The target is a peptidoglycan binding-like domain-containing protein from Hyphomicrobiales.

Target sequence: MTEPDSWGSGATSAAGTKTPQGATLVSRAQTLLNKLGYDVGVPDGLAGEKTRTGVKRFQERNGLAQTGEVTIPLVTQLEALAS

Starting binder sequence: SPAERRRSLLILANILTVLDAAKKKFTKKDLAILANAKKSGKKSDIANAIVKLAKKYGKGSPLLKGITEKEMIKATAENAEDAMLFIEDVLANQ

Predicted starting complex, target first:
């Protein structure tokens, strides 16, 4: 069974944006960013320019270094604010 | 309550932000602490490991200001799945 939302156990390769697990993390971030009003386009799992810009804007508003990178700490923070 | 859950996740997010920024400095001992927590899988072991490193690398961090050790342990244990993802990511990139 293919679990496209298999966020969680087994998603240890989240550091790579070119892997299925990394793409799942990016897609989750994109969904949450859109929910919070940081329009990053379609949650396609590809960390393109719109996604990078949206992440930087989110980081700026939250007093974080503006890396533009989708990371596990970023997604955890997005989950908190969207909850 | 929703507010307590949000605060709990925000505490963990701040901890993981501190650790993510410091991960290039993790010693062999630090990595062993994380590996042992992963092997155990118990929420308490995950929380103790994460918070031990948070105290080491988070000294003076504004992200952890006003957050007690007890609060950090509780927040991490309550959100152990996110904490474990972070541990797994760190260990996979060694």
């Amino acid at each position: 069974m293919t679990e496209p939302d298999s966020w969680g156990s087994g998603a240890t390769s989240a550091a790579g944006t070119k892997t299925p697990q990394g793409a799942t993390l990016v897609s989750r971030a994109q969904t949450l960013l859109n929910k919070l009003g940081y329009d990053v386009g379609v949650p396609d799992g590809l960390a393109g320019e719109k996604t990078r810009t949206g992440v930087k804007r989110f980081q700026e508003r939250n007093g974080l270094a503006q890396t533009g990178e989708v990371t596990i700490p970023l997604v955890t923070q997005l989950e908190a604010l969207a909850s | 309550s929703p507010a307590e859950r949000r605060r709990s996740l925000l505490i963990l997010a701040n901890i993981l932000t501190v650790l993510d920024a410091a991960k290039k400095k993790f010693t062999k001992k630090d990595l062993a602490i994380l590996a042992n927590a992963k092997k155990s899988g118990k929420k308490s072991d995950i929380a103790n490991a994460i918070v031990k490193l948070a105290k080491k690398y988070g000294k003076g961090s504004p992200l952890l200001k006003g957050i007690t050790e007890k609060e950090m342990i509780k927040a991490t244990a309550e959100n152990a799945e996110d904490a474990m993802l972070f541990i797994e990511d760190v260990l996979a990139n060694q």

All structures and binding effects described here are computed predictions, not measurements.

## Binder position 12

The leucine 12 to isoleucine variant is predicted to bind less strongly than the starting design, which is the first baseline. Leu12, in the binder's first helix, rests against target Thr76, whereas Ile12 only grazes it. The binder shifts, and its Leu10 loses target Leu81. Isoleucine branches nearer the backbone, which may limit its reach.

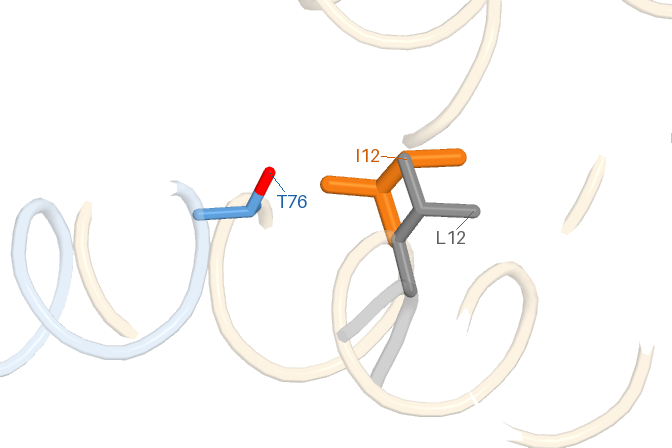
Leucine 12 to isoleucine beside target Thr76, with the old side chain gray, the new one orange and target residues blue. Here and below, any dashes link polar atoms that lie close in one sampled model; the text goes by what most predictions agree on, which may be fewer bonds.

## Binder position 16

Changing leucine 16 to tyrosine is expected to make binding weaker. Leu16, also in helix 1, lies against target Pro73, and the larger ring reaches Ile72 and Thr76 as well. The binder moves, gaining some contacts, but its Leu10 leaves target Leu81 and its Leu85 leaves target Ile72. The extra bulk may disturb the surrounding fit.

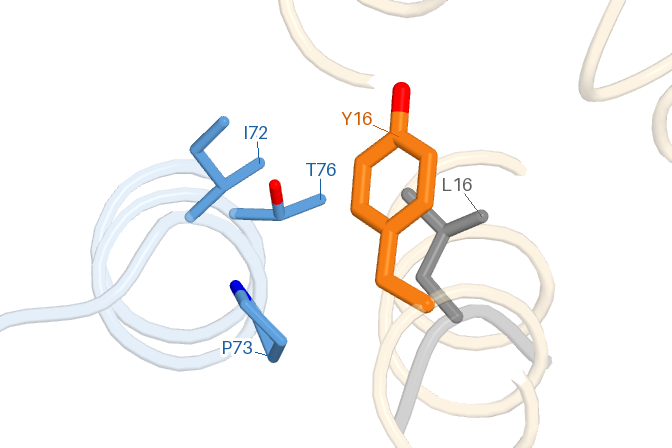
Leucine 16 to tyrosine, with target Ile72, Pro73 and Thr76.

## Binder position 17

When you change threonine 17 to asparagine, predicted affinity for the target rises. Thr17, in helix 1, hardly meets target Leu64 and Pro73. Asn17 settles against Leu64 and hydrogen bonds to target Gln77, while a shift brings binder Leu9 onto target Thr76. The amide plausibly reaches a polar partner that the shorter threonine misses. This variant becomes the baseline.

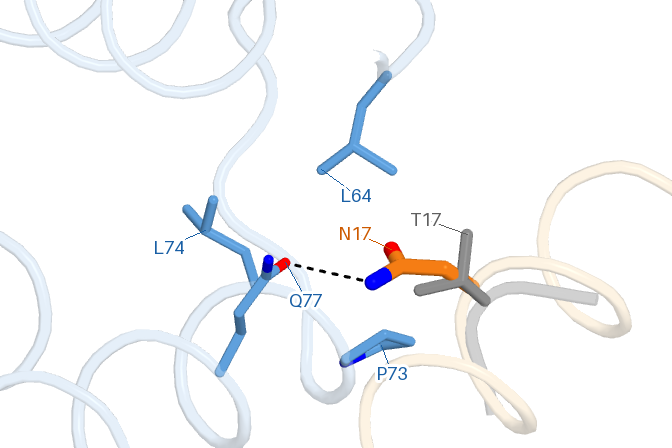
Threonine 17 to asparagine, with target Leu64, Pro73, Leu74 and Gln77.

## Binder positions 17 and 85

The binder bearing asparagine 17 to aspartate and leucine 85 to methionine is expected to stick less well than the baseline. Asp17 keeps neither the contact with target Leu64 nor the hydrogen bond to Gln77. In helix 5, Met85 only brushes target Ile72, much as Leu85 does. Losing the amide is a plausible cause, but the two replacements cannot be separated.

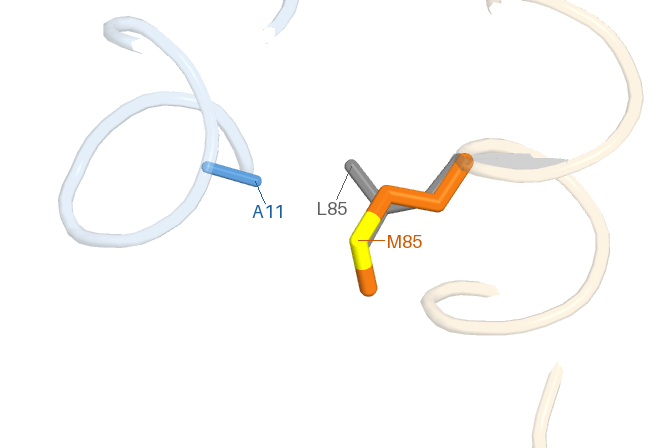
Leucine 85 to methionine near target Ala11, with the old binder laid onto the new pose.

## Binder positions 10 and 35

The variant combining leucine 10 to lysine with alanine 35 to lysine is predicted to bind far less strongly. Leu10, in helix 1, covers target Ala80 and Leu81, while Lys10 scarcely reaches Ala80. Position 35, in helix 2, has no lasting target contact with either residue. A charge may suit this nonpolar patch poorly, though neither replacement is tested alone.

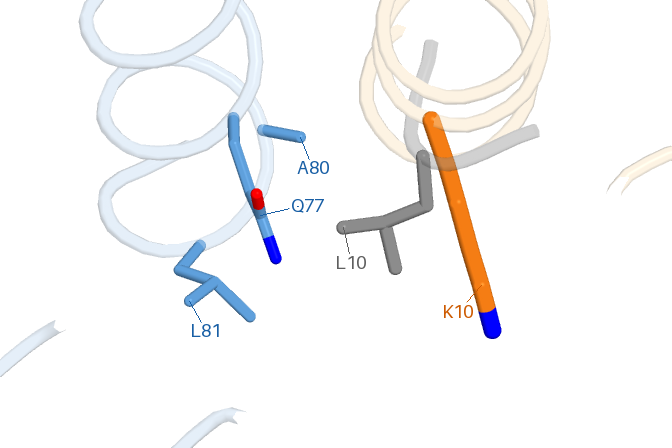
Leucine 10 to lysine, with target Gln77, Ala80 and Leu81.

## Binder position 6

Changing arginine 6 to tryptophan is expected to make binding much weaker. In the baseline, Arg6 sits early in helix 1 and only skims target Ala80 and Ser83. The variant cannot be placed reliably on the target, so its contacts are unknown. A bulky, rigid ring may fit this edge less easily than a flexible arginine.

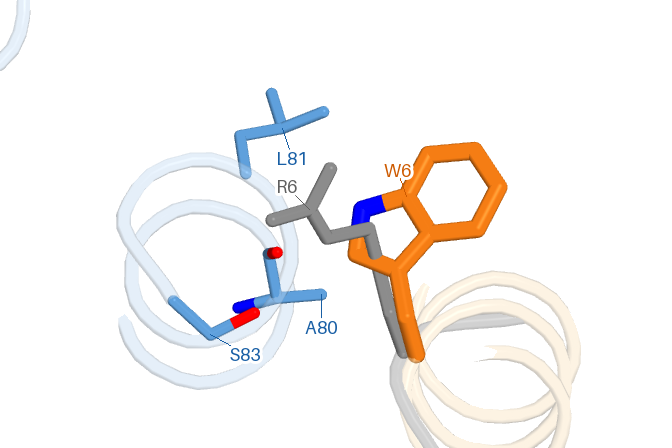
Arginine 6 to tryptophan near target Ala80, Leu81 and Ser83, with the variant laid onto the earlier design's pose.

## Binder position 10

When you change leucine 10 to valine, predicted affinity falls sharply. Valine is still nonpolar, but it loses target Leu81 and keeps only a faint touch on Ala80. The binder shifts, and its Leu9 leaves target Thr76. Valine's branching next to the backbone is also less favorable in a helix, which may add to the cost.

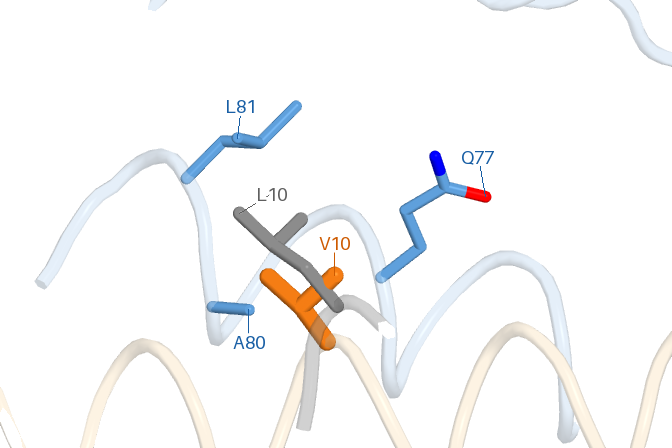
Leucine 10 to valine, with target Gln77, Ala80 and Leu81.

## Binder positions 10 and 89

The binder bearing leucine 10 to valine and aspartate 89 to glutamine is expected to stick far less well than the baseline. Val10 again falls short of target Leu81. In helix 5, Gln89 leans on target Ile72 just as Asp89 does. Valine alone already brings a large predicted loss, and glutamine does not rescue it.

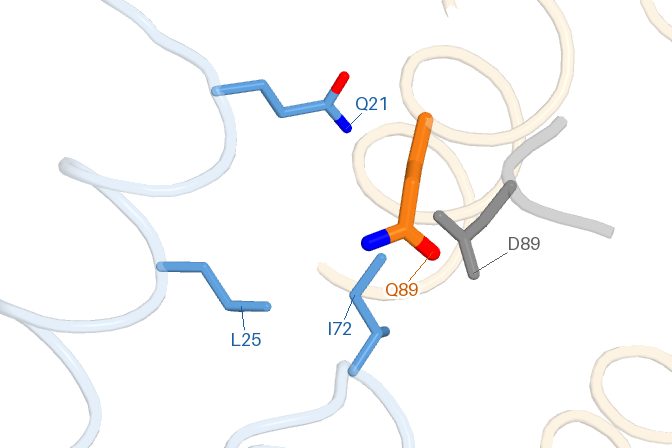
Aspartate 89 to glutamine, with target Gln21, Leu25 and Ile72.

## Binder position 10

The leucine 10 to glutamate variant is predicted to bind less strongly. Glu10 gives up target Leu81 and barely meets Ala80, and the shifted binder no longer holds target Leu64 with Asn17 or Leu63. A carboxylate seems a poor partner for this nonpolar patch. The predicted loss is smaller than with valine, a difference the contacts do not explain.

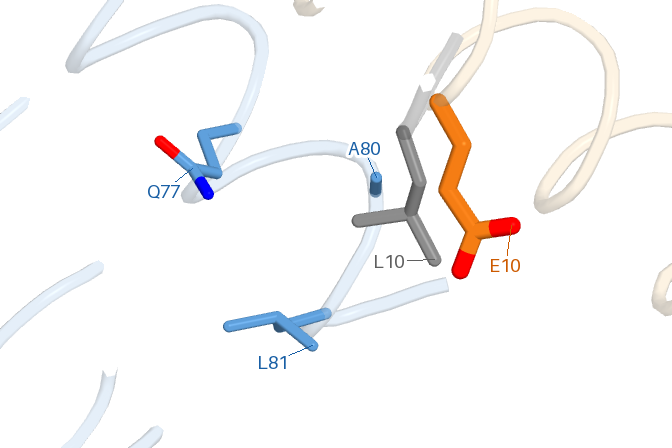
Leucine 10 to glutamate, with target Gln77, Ala80 and Leu81.

## Binder position 16

Changing leucine 16 to isoleucine is expected to make binding much weaker. Leu16 rests on target Pro73, but with Ile16 no dependable arrangement of the complex emerges. The two residues are equally large and similarly nonpolar, so this result, together with tyrosine's, suggests that the site depends on leucine's particular shape.

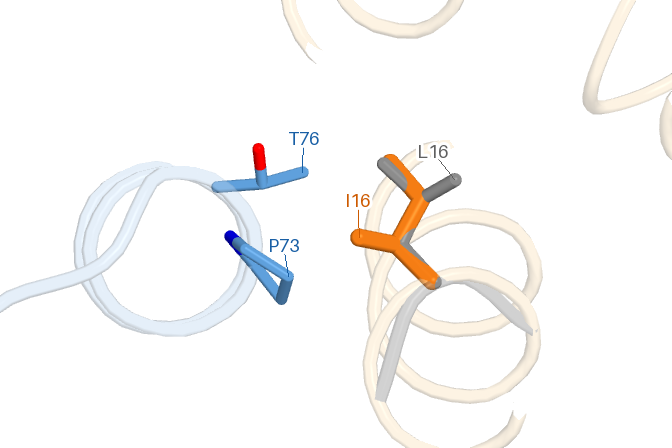
Leucine 16 to isoleucine near target Pro73 and Thr76, with the variant laid onto the earlier design's pose.

## Binder position 17

When you change asparagine 17 to valine, predicted affinity falls. Valine's side chain cannot hydrogen bond to target Gln77, and it also loses target Leu64, retaining only glancing contact with Pro73 and Gln77. It resembles the original threonine in shape, which supports the idea that a longer, polar amide suits this spot.

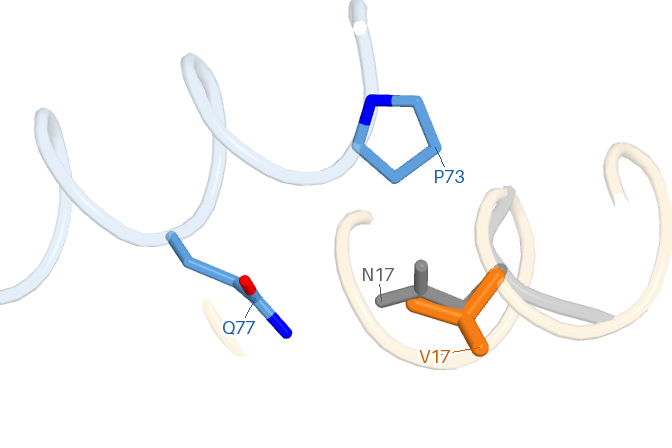
Asparagine 17 to valine near target Pro73 and Gln77, with the old binder laid onto the new pose.

## Binder position 86

The binder bearing phenylalanine 86 to leucine is expected to stick less well than the baseline. Both side chains reach from helix 5 to target Pro73, but the binder moves, and its Asn17 and Leu63 lose target Leu64. Aromatic rings often stack well against proline, so phenylalanine may seat the binder better.

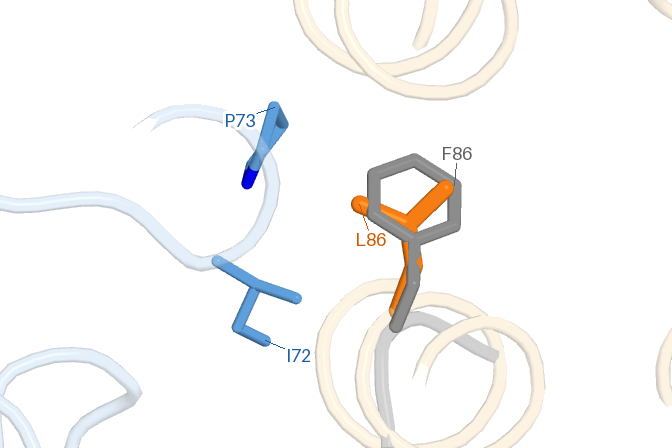
Phenylalanine 86 to leucine near target Ile72 and Pro73, with the old binder laid onto the new pose.

## Binder position 13

The alanine 13 to leucine variant is predicted to bind far less strongly. Ala13, in helix 1, fits against target Thr76 and Gln77, and the variant yields no trustworthy placement on the target. Where a single methyl group already meets the opposing helix, there is likely too little room for leucine.

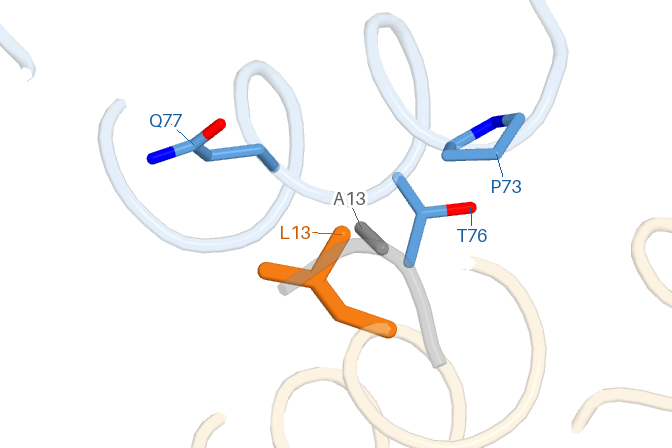
Alanine 13 to leucine, with target Pro73, Thr76 and Gln77.

## Binder position 63

Changing leucine 63 to lysine is expected to make binding tighter. Leu63, in a binder loop, lies against target Leu64, which Lys63 hardly touches. Binder Leu12 gains contact with target Thr76, and binder Asp82 hydrogen bonds to it. Meanwhile, binder Leu9, Leu10 and Asn17 lose their close contacts with target Thr76, Leu81 and Leu64, respectively. Similar changes appear in variants that fare worse, so the contacts do not explain the gain. This variant becomes the baseline.

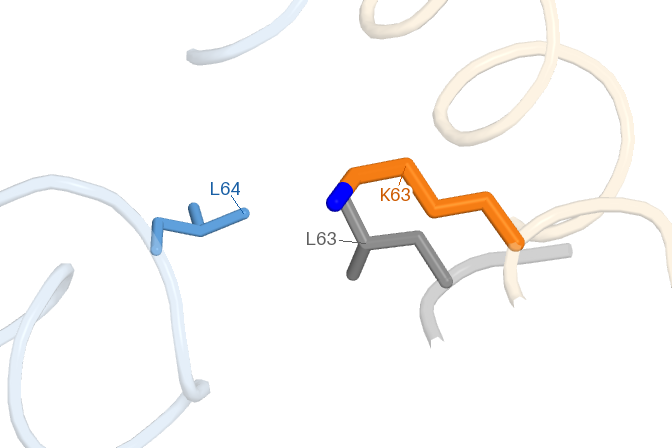
Leucine 63 to lysine, with target Leu64.

## Binder positions 17 and 88

When you change asparagine 17 to aspartate and glutamate 88 to aspartate, predicted affinity falls. In this baseline, Asn17 only brushes target Leu64, Pro73 and Gln77, and Asp17 brushes Pro73 alone. Glu88, in helix 5, hydrogen bonds to target Gln21, a link the shorter Asp88 lacks. Binder Phe86 also loses target Pro73. Either replacement could be responsible.

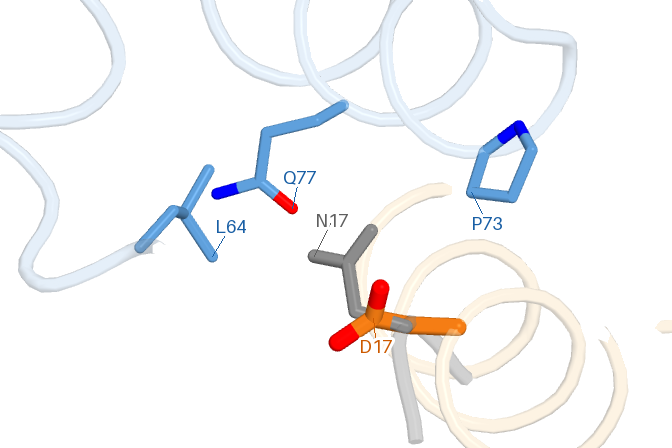
Asparagine 17 to aspartate, with target Leu64, Pro73 and Gln77.

## Binder position 78

The binder bearing glutamate 78 to asparagine is expected to stick about as well as the baseline. Neither side chain makes a persistent target contact from this site in helix 4, which likely explains why removing the charge matters little. The replacement is not kept.

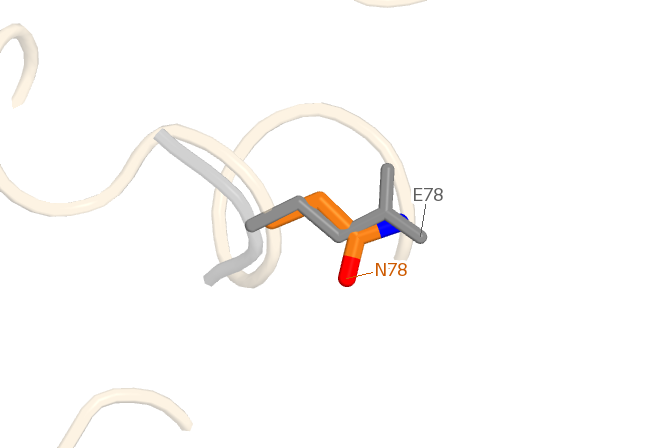
Glutamate 78 to asparagine, with no target residue close enough to be drawn.

## Binder positions 82 and 84

The variant combining aspartate 82 to asparagine with methionine 84 to arginine is predicted to bind more strongly. Asp82, in helix 5, hydrogen bonds to target Thr76 but sits near the similarly negative target Glu79. As the binder shifts, neutral Asn82 keeps the Thr76 bond, adds one to Glu79 and rests against target Trp7. Neither Met84 nor Arg84 makes steady target contact. Trading repulsion for a hydrogen bond is the likelier explanation, though neither replacement is isolated. Both enter the baseline.

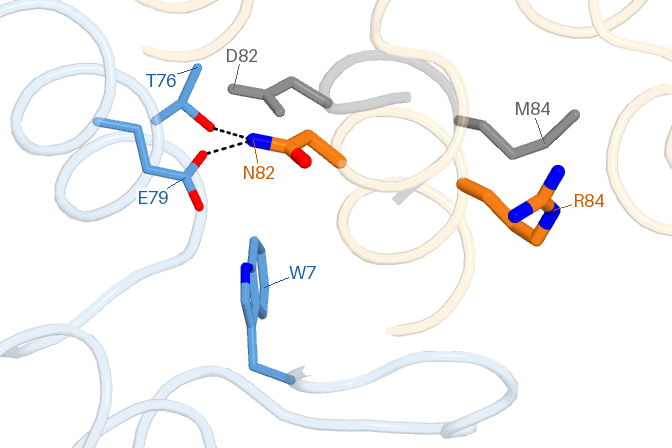
Aspartate 82 to asparagine and methionine 84 to arginine, with target Trp7, Thr76 and Glu79.

## Binder position 88

Changing glutamate 88 to lysine is expected to leave binding about the same. Glu88 now only grazes target Thr12, and Lys88 has no consistent partner. With so little contact to lose, even a charge reversal appears tolerable. The baseline keeps glutamate.

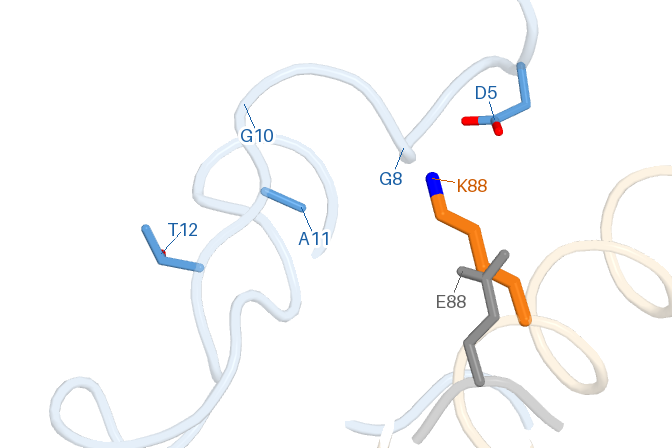
Glutamate 88 to lysine, with target Asp5, Gly8, Gly10, Ala11 and Thr12.

## Binder position 10

When you change leucine 10 to alanine, predicted affinity roughly holds. Leu10 now rests only on target Ala80, which Ala10 barely reaches. Alanine is uncharged and favors helices, so it may avoid the drawbacks of the other replacements here. Those were made while Leu10 still met target Leu81, however, so the position may simply matter less now. Leucine stays.

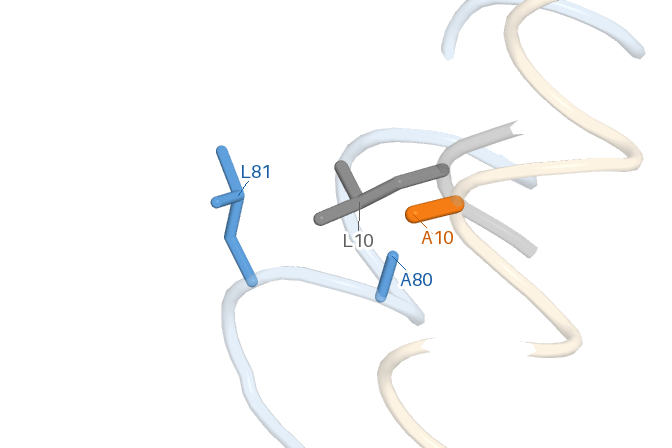
Leucine 10 to alanine, with target Ala80 and Leu81.

## The resulting design

The best design carries threonine 17 to asparagine, leucine 63 to lysine, aspartate 82 to asparagine and methionine 84 to arginine. It is predicted to bind far better than the starting design, and its interface is modelled with confidence.

Final binder sequence: SPAERRRSLLILANILNVLDAAKKKFTKKDLAILANAKKSGKKSDIANAIVKLAKKYGKGSPKLKGITEKEMIKATAENAENARLFIEDVLANQ

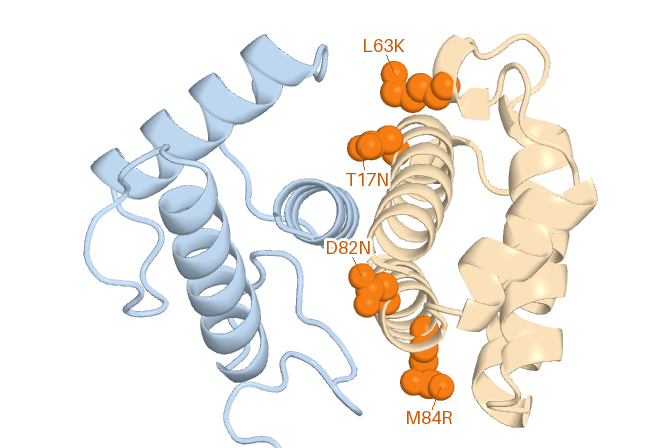
The whole final complex, with the target pale blue, the binder pale orange and side chains that differ from the start as orange spheres.

## What the target wants

The predictions favor a binder whose helices 1 and 5 fit closely against the target helix running from Ile72 to Leu81. Target Pro73 is covered by binder Leu16, Asp20 and Phe86, with leucine preferred at 16 and the aromatic ring at 86. Target Thr76 and Gln77 call for leucine at binder position 12 and a small alanine at 13. Binder Leu9 and Leu10 cover target Ala80, although alanine suffices at 10 in the final design. Binder Leu85 and Asp89 meet target Ile72, and Leu85 also reaches Trp7 and Gly8.

For polar contacts, the predictions favor neutral amides: binder Asn17 facing target Gln77, and binder Asn82 facing target Thr76 and Glu79. Lysine is preferred over leucine at binder position 63, for reasons that remain unclear.

The predictions argue against bulky replacements at binder positions 6, 13 and 16, valine or isoleucine at the tested sites along helix 1, a charge at position 10, and probably an acidic side chain at 17 or beside target Glu79.